# A minibinder against a Clostridium botulinum acyl carrier-related protein

A proline at the start of a helix was the landmark of the binding site on the target, the peptide maturation system acyl carrier-related protein of Clostridium botulinum. Beside it stretched a largely hydrophobic surface with polar residues at its edges.

Target sequence: MINNNSVQRKLNDIFNRIFDINLNSINEELFERSLLGDFFCFEPIDLVCLYMEVEKIFNISIPQEYVVENRFNTINDIKEIIIIQLGQEEAIIS

Starting minibinder: SEEAIRAAPRKLDRLLLALVEAMAPPGSGPEVQLRILEELYDQAIARFRKEPDSPLGRSMVRHAERAREEVRRAQ

Predicted structure:
Amino acid sequence: MINNNSVQRKLNDIFNRIFDINLNSINEELFERSLLGDFFCFEPIDLVCLYMEVEKIFNISIPQEYVVENRFNTINDIKEIIIIQLGQEEAIIS
Amino acid sequence: SEEAIRAAPRKLDRLLLALVEAMAPPGSGPEVQLRILEELYDQAIARFRKEPDSPLGRSMVRHAERAREEVRRAQ
């Protein structure tokens, strides 16, 4: 069963460990802001590192085309991708 | 895992190539694309060197340095 709170907790751990960002301490409306934008100021390489860490921690595969298509660009994008991929993997196992 | 560690350099390469495609202006030729790719490997090296020292981190830096040299030669 996919647990939204578990996803958020693990994602916060990743952001905290790698980027020193506490997702619990920022306004949730910022979860729709571009990570490359003027608040988070990620460099493109930071998105790559985040992508690889998310795949590793959640044991999922994220289609590489999402980077090209600007679908891996906000915290909410990433949460949605994780939930979808975990659901797909759960269906295959059942 | 050992398989994930072995796959990490190839994953980096594929992701950086995807990022070049996203970042390059429409109609850009190979020269522009290779210049962007070189910069991305530069950034990867700097980012990995900031991490706590580990065998994986050292392997990724060596890989990225070799890949950057290949990109430089292609220019």
């Amino acid at each position: 069963m996919i647990n939204n709170n578990s996803v958020q907790r693990k994602l916060n751990d990743i952001f905290n460990r790698i980027f020193d960002i506490n997702l619990n301490s920022i306004n949730e409306e910022l979860f729709e802001r571009s990570l490359l934008g003027d608040f988070f100021c990620f460099e493109p390489i930071d998105l790559v590192c985040l992508y690889m860490e998310v795949e590793k921690i959640f044991n999922i595969s994220i289609p590489q085309e999402y980077v090209v298509e600007n679908r891996f660009n906000t915290i909410n994008d990433i949460k949605e991708i994780i939930i979808i991929q975990l659901g797909q993997e759960e269906a295959i196992i059942s | 895992s050992e398989e994930a560690i072995r796959a990490a350099p190839r994953k980096l390469d594929r992701l950086l190539l995807a990022l070049v495609e996203a970042m390059a202006p429409p109609g850009s030729g190979p020269e522009v694309q290779l210049r962007i790719l070189e910069e991305l490997y530069d950034q990867a090296i700097a980012r990995f060197r900031k991490e706590p020292d580990s065998p994986l981190g050292r392997s990724m830096v060596r890989h990225a340095e070799r890949a950057r040299e290949e990109v430089r030669r292609a220019q």

All structures, and all judgments of whether an edit helped or hurt binding, were computed rather than measured. Each mutant was made from, and compared with, the best design so far, called the parent.

In the starting model, the binder's first helix laid Leu19 and Met23 against that proline, target Pro44, and Leu15 against target Val48, Tyr51 and Met52. Binder Lys11 formed a salt bridge with target Glu55. The second helix covered target Ile45, and its Arg47 paired with target Asp46.

## Target Ile45 and the binder's first helix

A44L was judged likely to be detrimental to binding, relative to the parent. Binder Ala44, on the second helix, had rested against target Ile45, whereas the leucine mutant could not be placed on the target with confidence. The space may have suited a methyl group better than a larger, branched side chain. The starting design remained the parent.

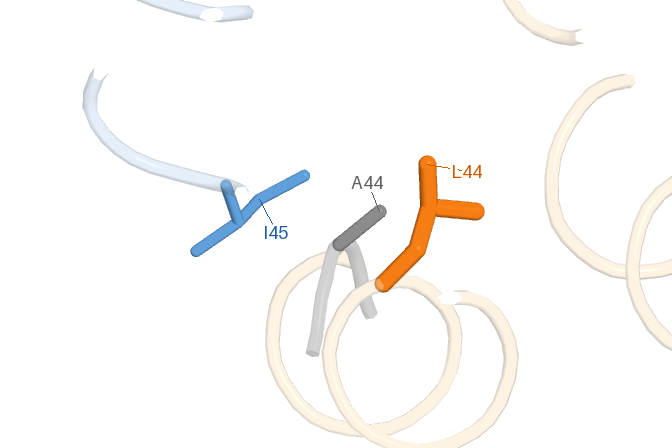
Binder edit A44L beside target Ile45, with the old side chain in gray, the new one in orange and the target residue in blue. Dashes in these pictures mark polar contacts in a single prediction; the text goes by what most predictions agree on, which may be fewer bonds.

The A4E and L16F mutant was predicted to bind the target far better. Both edits lay in the first helix. Binder Leu16 had touched target Val48, and the broader ring of Phe16 reached Ile45 as well. Binder Ala4 had no steady partner, while Glu4 formed a salt bridge with target Lys56. Binder Leu40 also settled against target Pro44. Wider hydrophobic cover and the new charge pair were both plausible contributors, and their effects could not be separated. Both edits were carried forward.

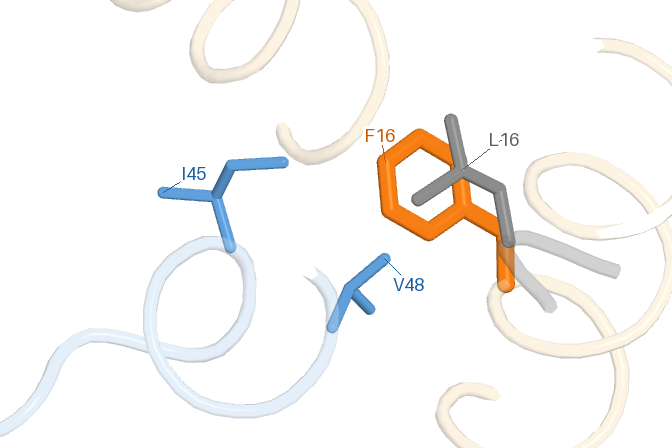
Binder edit L16F with target Ile45 and Val48.

The computed verdict on P9E was a probable gain in affinity. Neither proline nor glutamate at this first-helix position made steady contact with the target. Elsewhere, binder Lys11 gained packing against target Met52, and the bridge from binder Glu4 to target Lys56 disappeared. Proline lacks the amide hydrogen used in helical hydrogen bonds, so its removal may have steadied the helix. This mutant became the parent.

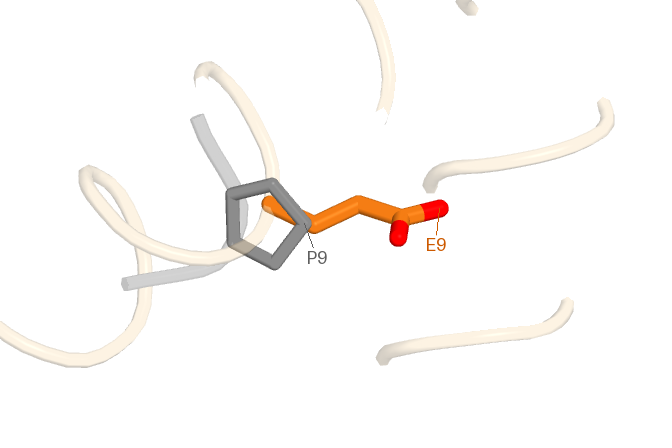
Binder edit P9E, with no target residue near enough to be drawn.

Set against the parent, A22L with A44I was predicted to underperform by a wide margin. Binder Ala22 had sat against target Val68, but Leu22 only grazed Val67. Binder Ile44 likewise only brushed target Ile45 and Cys49, where alanine had packed against Ile45. Binder Arg14 gained a hydrogen bond to target Gln64, but binder Lys11 and Leu15 lost target Met52, and binder Glu21 lost target Val68. Larger side chains thus gave poorer packing, as though one or both had propped the surfaces apart. Both alanines stayed.

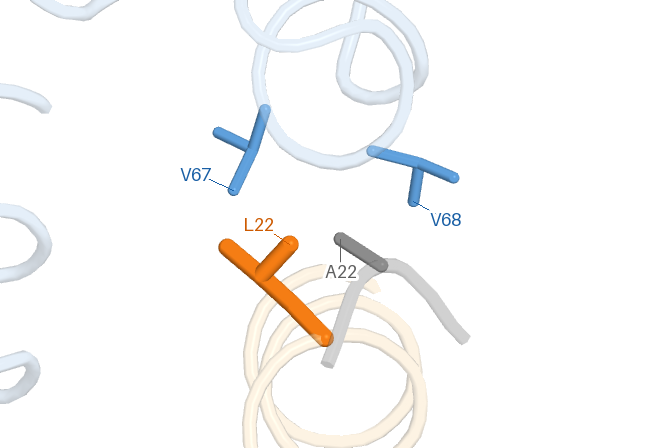
Binder edit A22L with target Val67 and Val68.

## Around target Asp46, Cys49 and Met52

A8E with R47M greatly weakened predicted binding. On the first helix, binder Glu8 packed against target Met52, which alanine had scarcely reached. On the second, binder Met47 kept arginine's contacts with target Ile45 and Cys49 but could not form its salt bridge to Asp46. Binder Gln43 also lost its hydrogen bond to the backbone of target Ile45. The missing polar contacts may have mattered, as may the new charge beside a hydrophobic residue. Neither edit was kept.

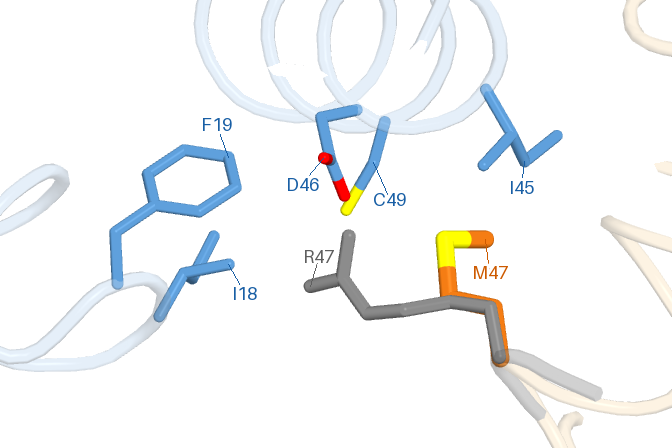
Binder edit R47M among target Ile18, Phe19, Ile45, Asp46 and Cys49.

A8M with R47I was expected to be strongly detrimental relative to the parent. Binder Ala8 had lightly touched target Met52, and binder Arg47 had engaged target Ile45, Asp46 and Cys49. The mutant yielded no reliable binding arrangement to compare with these. Short, branched isoleucine may have been a poor substitute for arginine's long chain and charged tip, although position 8 had again been enlarged at the same time. The parent stood.

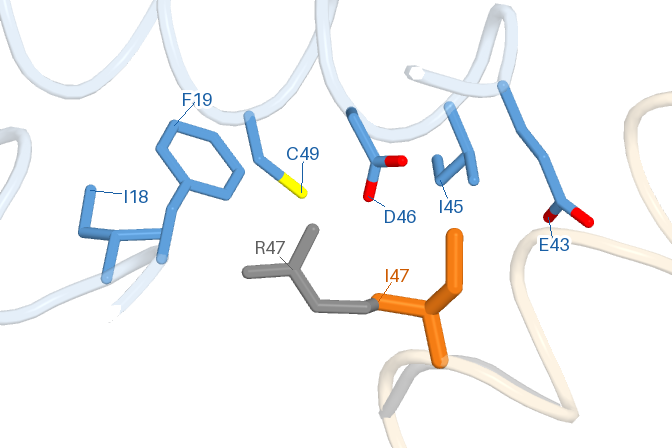
Binder edit R47I, laid onto the parent's pose, with target Ile18, Phe19, Glu43, Ile45, Asp46 and Cys49.

## Along the target helix from Pro44 to Met52

The M23L and R62E mutant was predicted to bind worse. Leucine at binder position 23, late in the first helix, lay against target Pro44 as methionine had. Position 62, on the third helix, had no steady target contact before or after its charge was reversed. The contacts did not explain the decline, and the mutant was set aside.

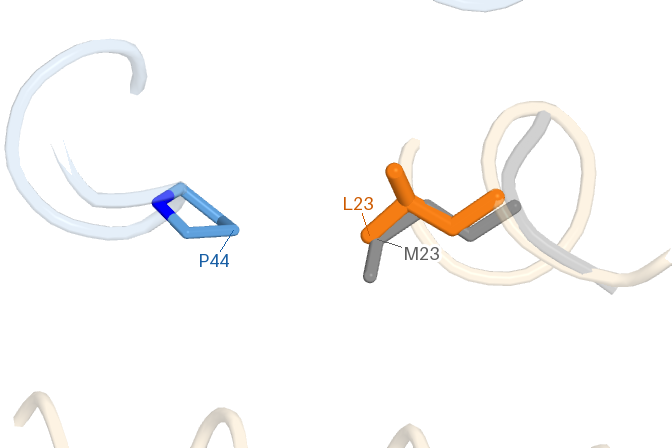
Binder edit M23L beside target Pro44.

For L12E with E21H, the modelling pointed to a large loss in affinity. In the parent's first helix, Leu12 had skimmed target Ile45, Val48 and Met52, and binder Glu21 had leaned on target Val68. The mutant's position on the target was too uncertain for contacts to be assigned. A carboxylate at position 12 would have faced nonpolar groups unable to replace its hydrating water, a plausible penalty, though the histidine could also have contributed. Both edits were dropped.

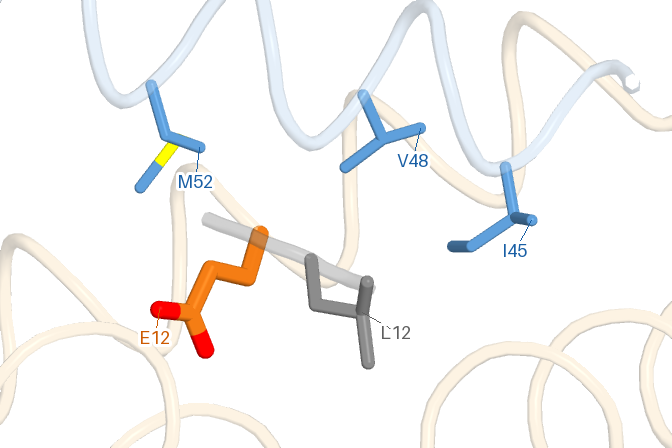
Binder edit L12E with target Ile45, Val48 and Met52.

The pair A8Q and L12F fell short of the parent in predicted binding. Binder Gln8 packed against target Met52, and binder Phe12 against target Ile45, Val48 and Met52, all of which had been glancing contacts before. The fuller packing did not account for the outcome. Perhaps the added bulk strained the fit, or the glutamine amide was poorly accommodated. Binder Ala8 and Leu12 were retained.

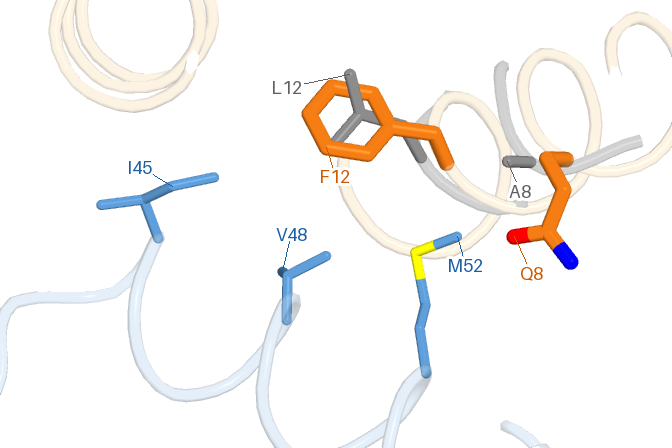
Binder edits L12F and A8Q with target Ile45, Val48 and Met52.

M23L with E65L improved predicted binding. Binder Leu23 again preserved the contact with target Pro44, and neither glutamate nor leucine at position 65, on the third helix, steadily touched the target. Binder Arg47 lost its salt bridge to target Asp46, so the contacts offered no evident reason for the gain. Since M23L had now appeared in both a worse and a better mutant, the difference presumably lay with the third-helix edits, perhaps through the binder's fold or charge. Both M23L and E65L passed into the new parent.

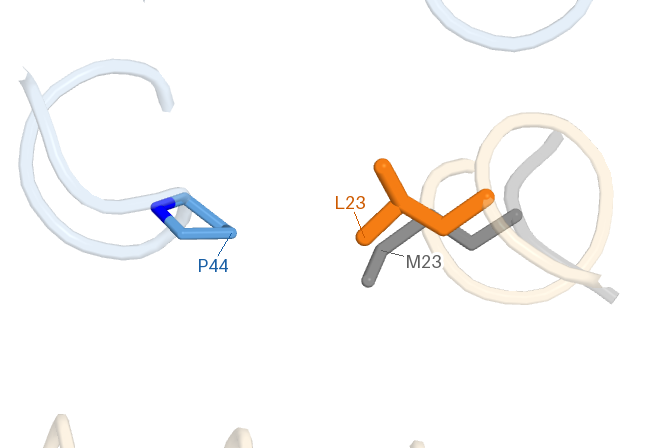
Binder edit M23L with target Pro44.

## The patch of target Gln64, Val67 and Val68

A18V was judged likely to impair binding relative to the parent. Binder Ala18, in the first helix, had fitted against target Val67, and valine extended the contact to Gln64 and Val68. Touching more of the target was again no advantage. Valine branches close to the backbone and favors helices less than alanine does, so crowding or a less stable helix may have been the cost. The alanine was kept.

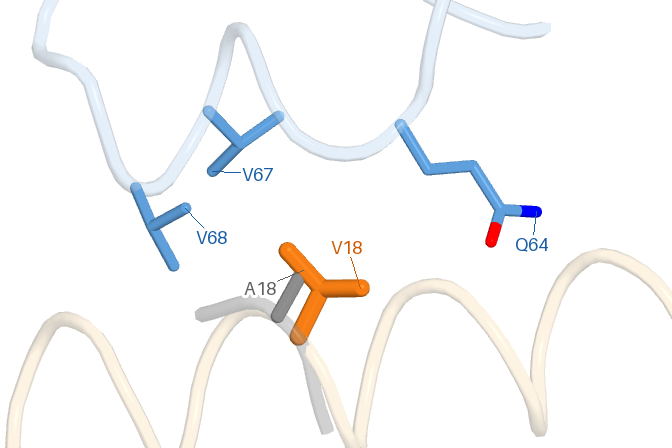
Binder edit A18V with target Gln64, Val67 and Val68.

The A18V and L23M mutant bound worse in the model. Binder Val18 met target Gln64 and Val68 in place of alanine's partner, Val67, while the restored binder Met23 stayed on target Pro44. Binder Phe48 gained contact with target Cys49, but binder Leu19 lost target Pro44 and binder Glu21 lost target Val68. Valine alone had already been unfavorable, and returning to methionine did not rescue it. The parent was unchanged.

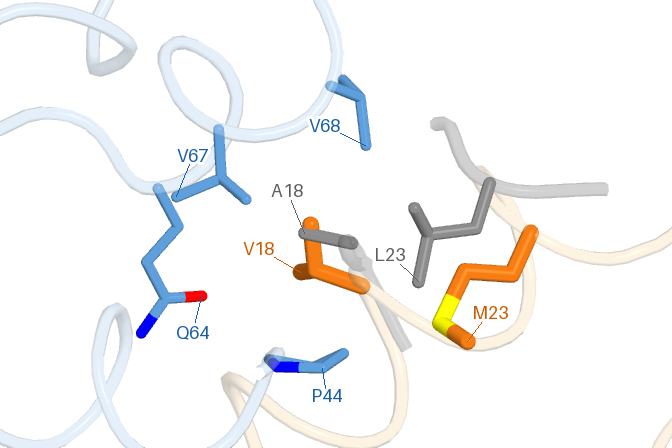
Binder edits A18V and L23M with target Pro44, Gln64, Val67 and Val68.

The computed reading of R14T was a probable loss in affinity. Threonine at this first-helix position still touched target Gln64, as arginine had, and binder Arg47 regained its bridge to target Asp46. These contacts left the loss unexplained. Threonine's weaker preference for helices and the removal of a positive charge were both possible causes. Binder Arg14 remained.

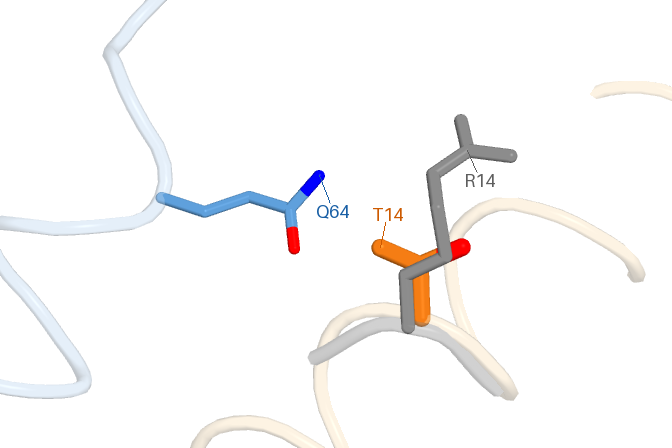
Binder edit R14T beside target Gln64.

## The surface around target Val48 and Tyr51

Compared with the parent, L19V with R47L was predicted to underperform badly. Binder Leu19 had spanned target Pro44 and Val67, whereas the shorter valine made only faint contact with those residues and Val48. Binder Leu47 kept target Cys49 but gave up Ile45, and binder Lys11 lost its packing against target Met52. Both new side chains appeared to lack the necessary reach, though the loss could not be assigned to either alone. Neither was adopted.

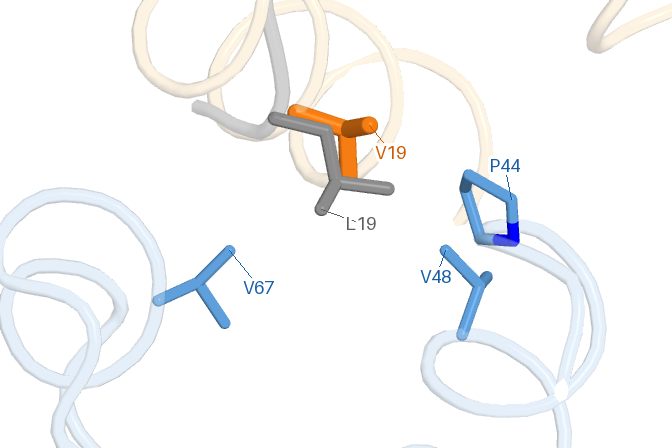
Binder edit L19V with target Pro44, Val48 and Val67.

L15A with E21M sharply weakened modelled binding. The first helix kept its partners at both sites: binder Ala15 still met target Val48 and Tyr51, and binder Met21 still met target Val68. The bridge between binder Arg47 and target Asp46 also returned. Alanine buries much less surface than leucine and may have left the site underfilled, although removing binder Glu21 could have shared the blame. The parent was retained.

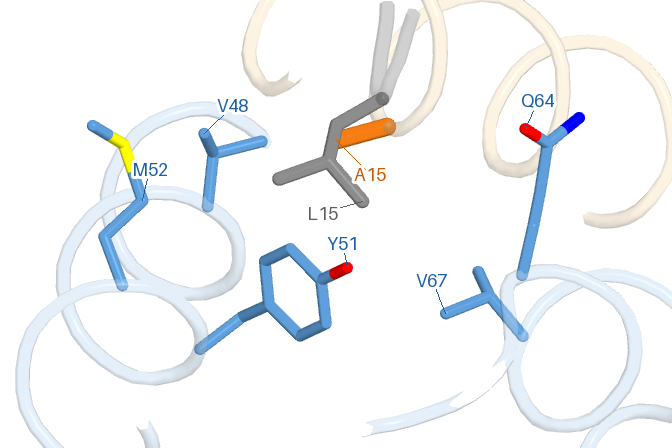
Binder edit L15A among target Val48, Tyr51, Met52, Gln64 and Val67.

L15K was expected to be highly detrimental to binding relative to the parent. Binder Leu15 had nestled against target Val48 and Tyr51, and with lysine there no trustworthy complex emerged. This edit came alone, so the effect belonged to position 15. The likely reason was the cost of burying a charged amino group against a hydrophobic surface. The leucine stayed.

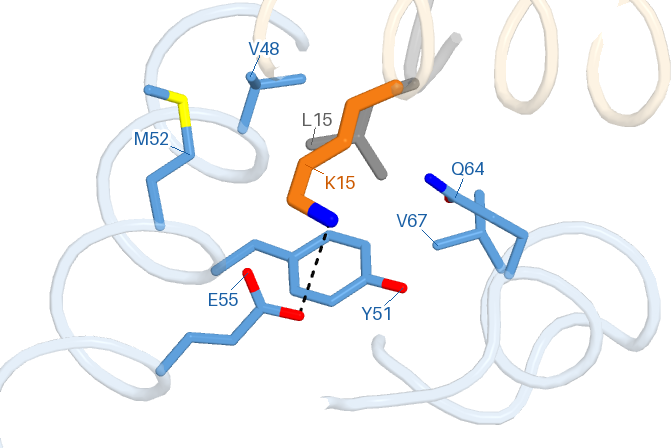
Binder edit L15K among target Val48, Tyr51, Met52, Glu55, Gln64 and Val67.

## The whole interface

The best design overall carried A4E, P9E, L16F, M23L and E65L. It was predicted to bind far better than the starting design, and its interface was modelled with confidence.

Final sequence: SEEEIRAAERKLDRLFLALVEALAPPGSGPEVQLRILEELYDQAIARFRKEPDSPLGRSMVRHALRAREEVRRAQ

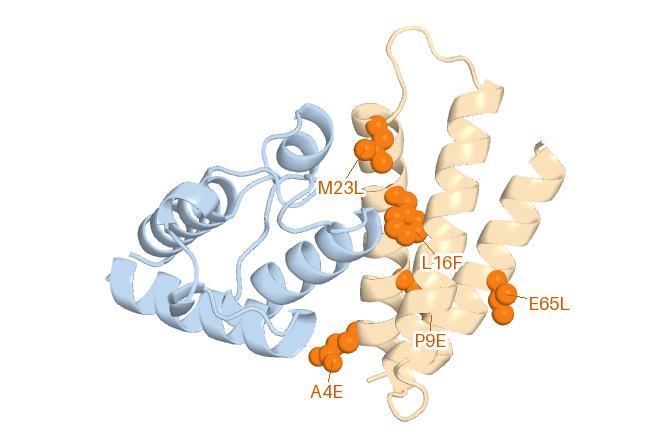
The final complex, with the target in pale blue, the binder in pale orange and side chains that differ from the start as orange spheres.

The predictions favored a hydrophobic face on the binder's first helix: Leu15 against target Val48 and Tyr51, aromatic Phe16 across target Ile45 and Val48, and Leu19 between target Pro44 and Val67. Binder Leu23 and, from the second helix, Leu40 added cover over the proline. Alanine was preferred at binder positions 18 and 44 and, on the less direct evidence of paired edits, at 8 and 22.

Around that face, the favored binder side chains were long and polar. Lys11 paired with target Glu55, Arg14 lay against target Gln64, Glu21 rested on target Val68, and Gln43 hydrogen-bonded to the backbone of target Ile45. Binder Arg47 covered target Ile45 and Cys49. Every mutant that replaced it fared far worse, always alongside another edit, yet its salt bridge was absent from the best design.

The predictions argued against charge at binder position 15 and probably 12, against bulk where alanine already fitted, and against proline at position 9. More tentatively, they disfavored shortening the leucines at 15 and 19. Overall they favored side chains sized to the space available over those that simply touched more of the target.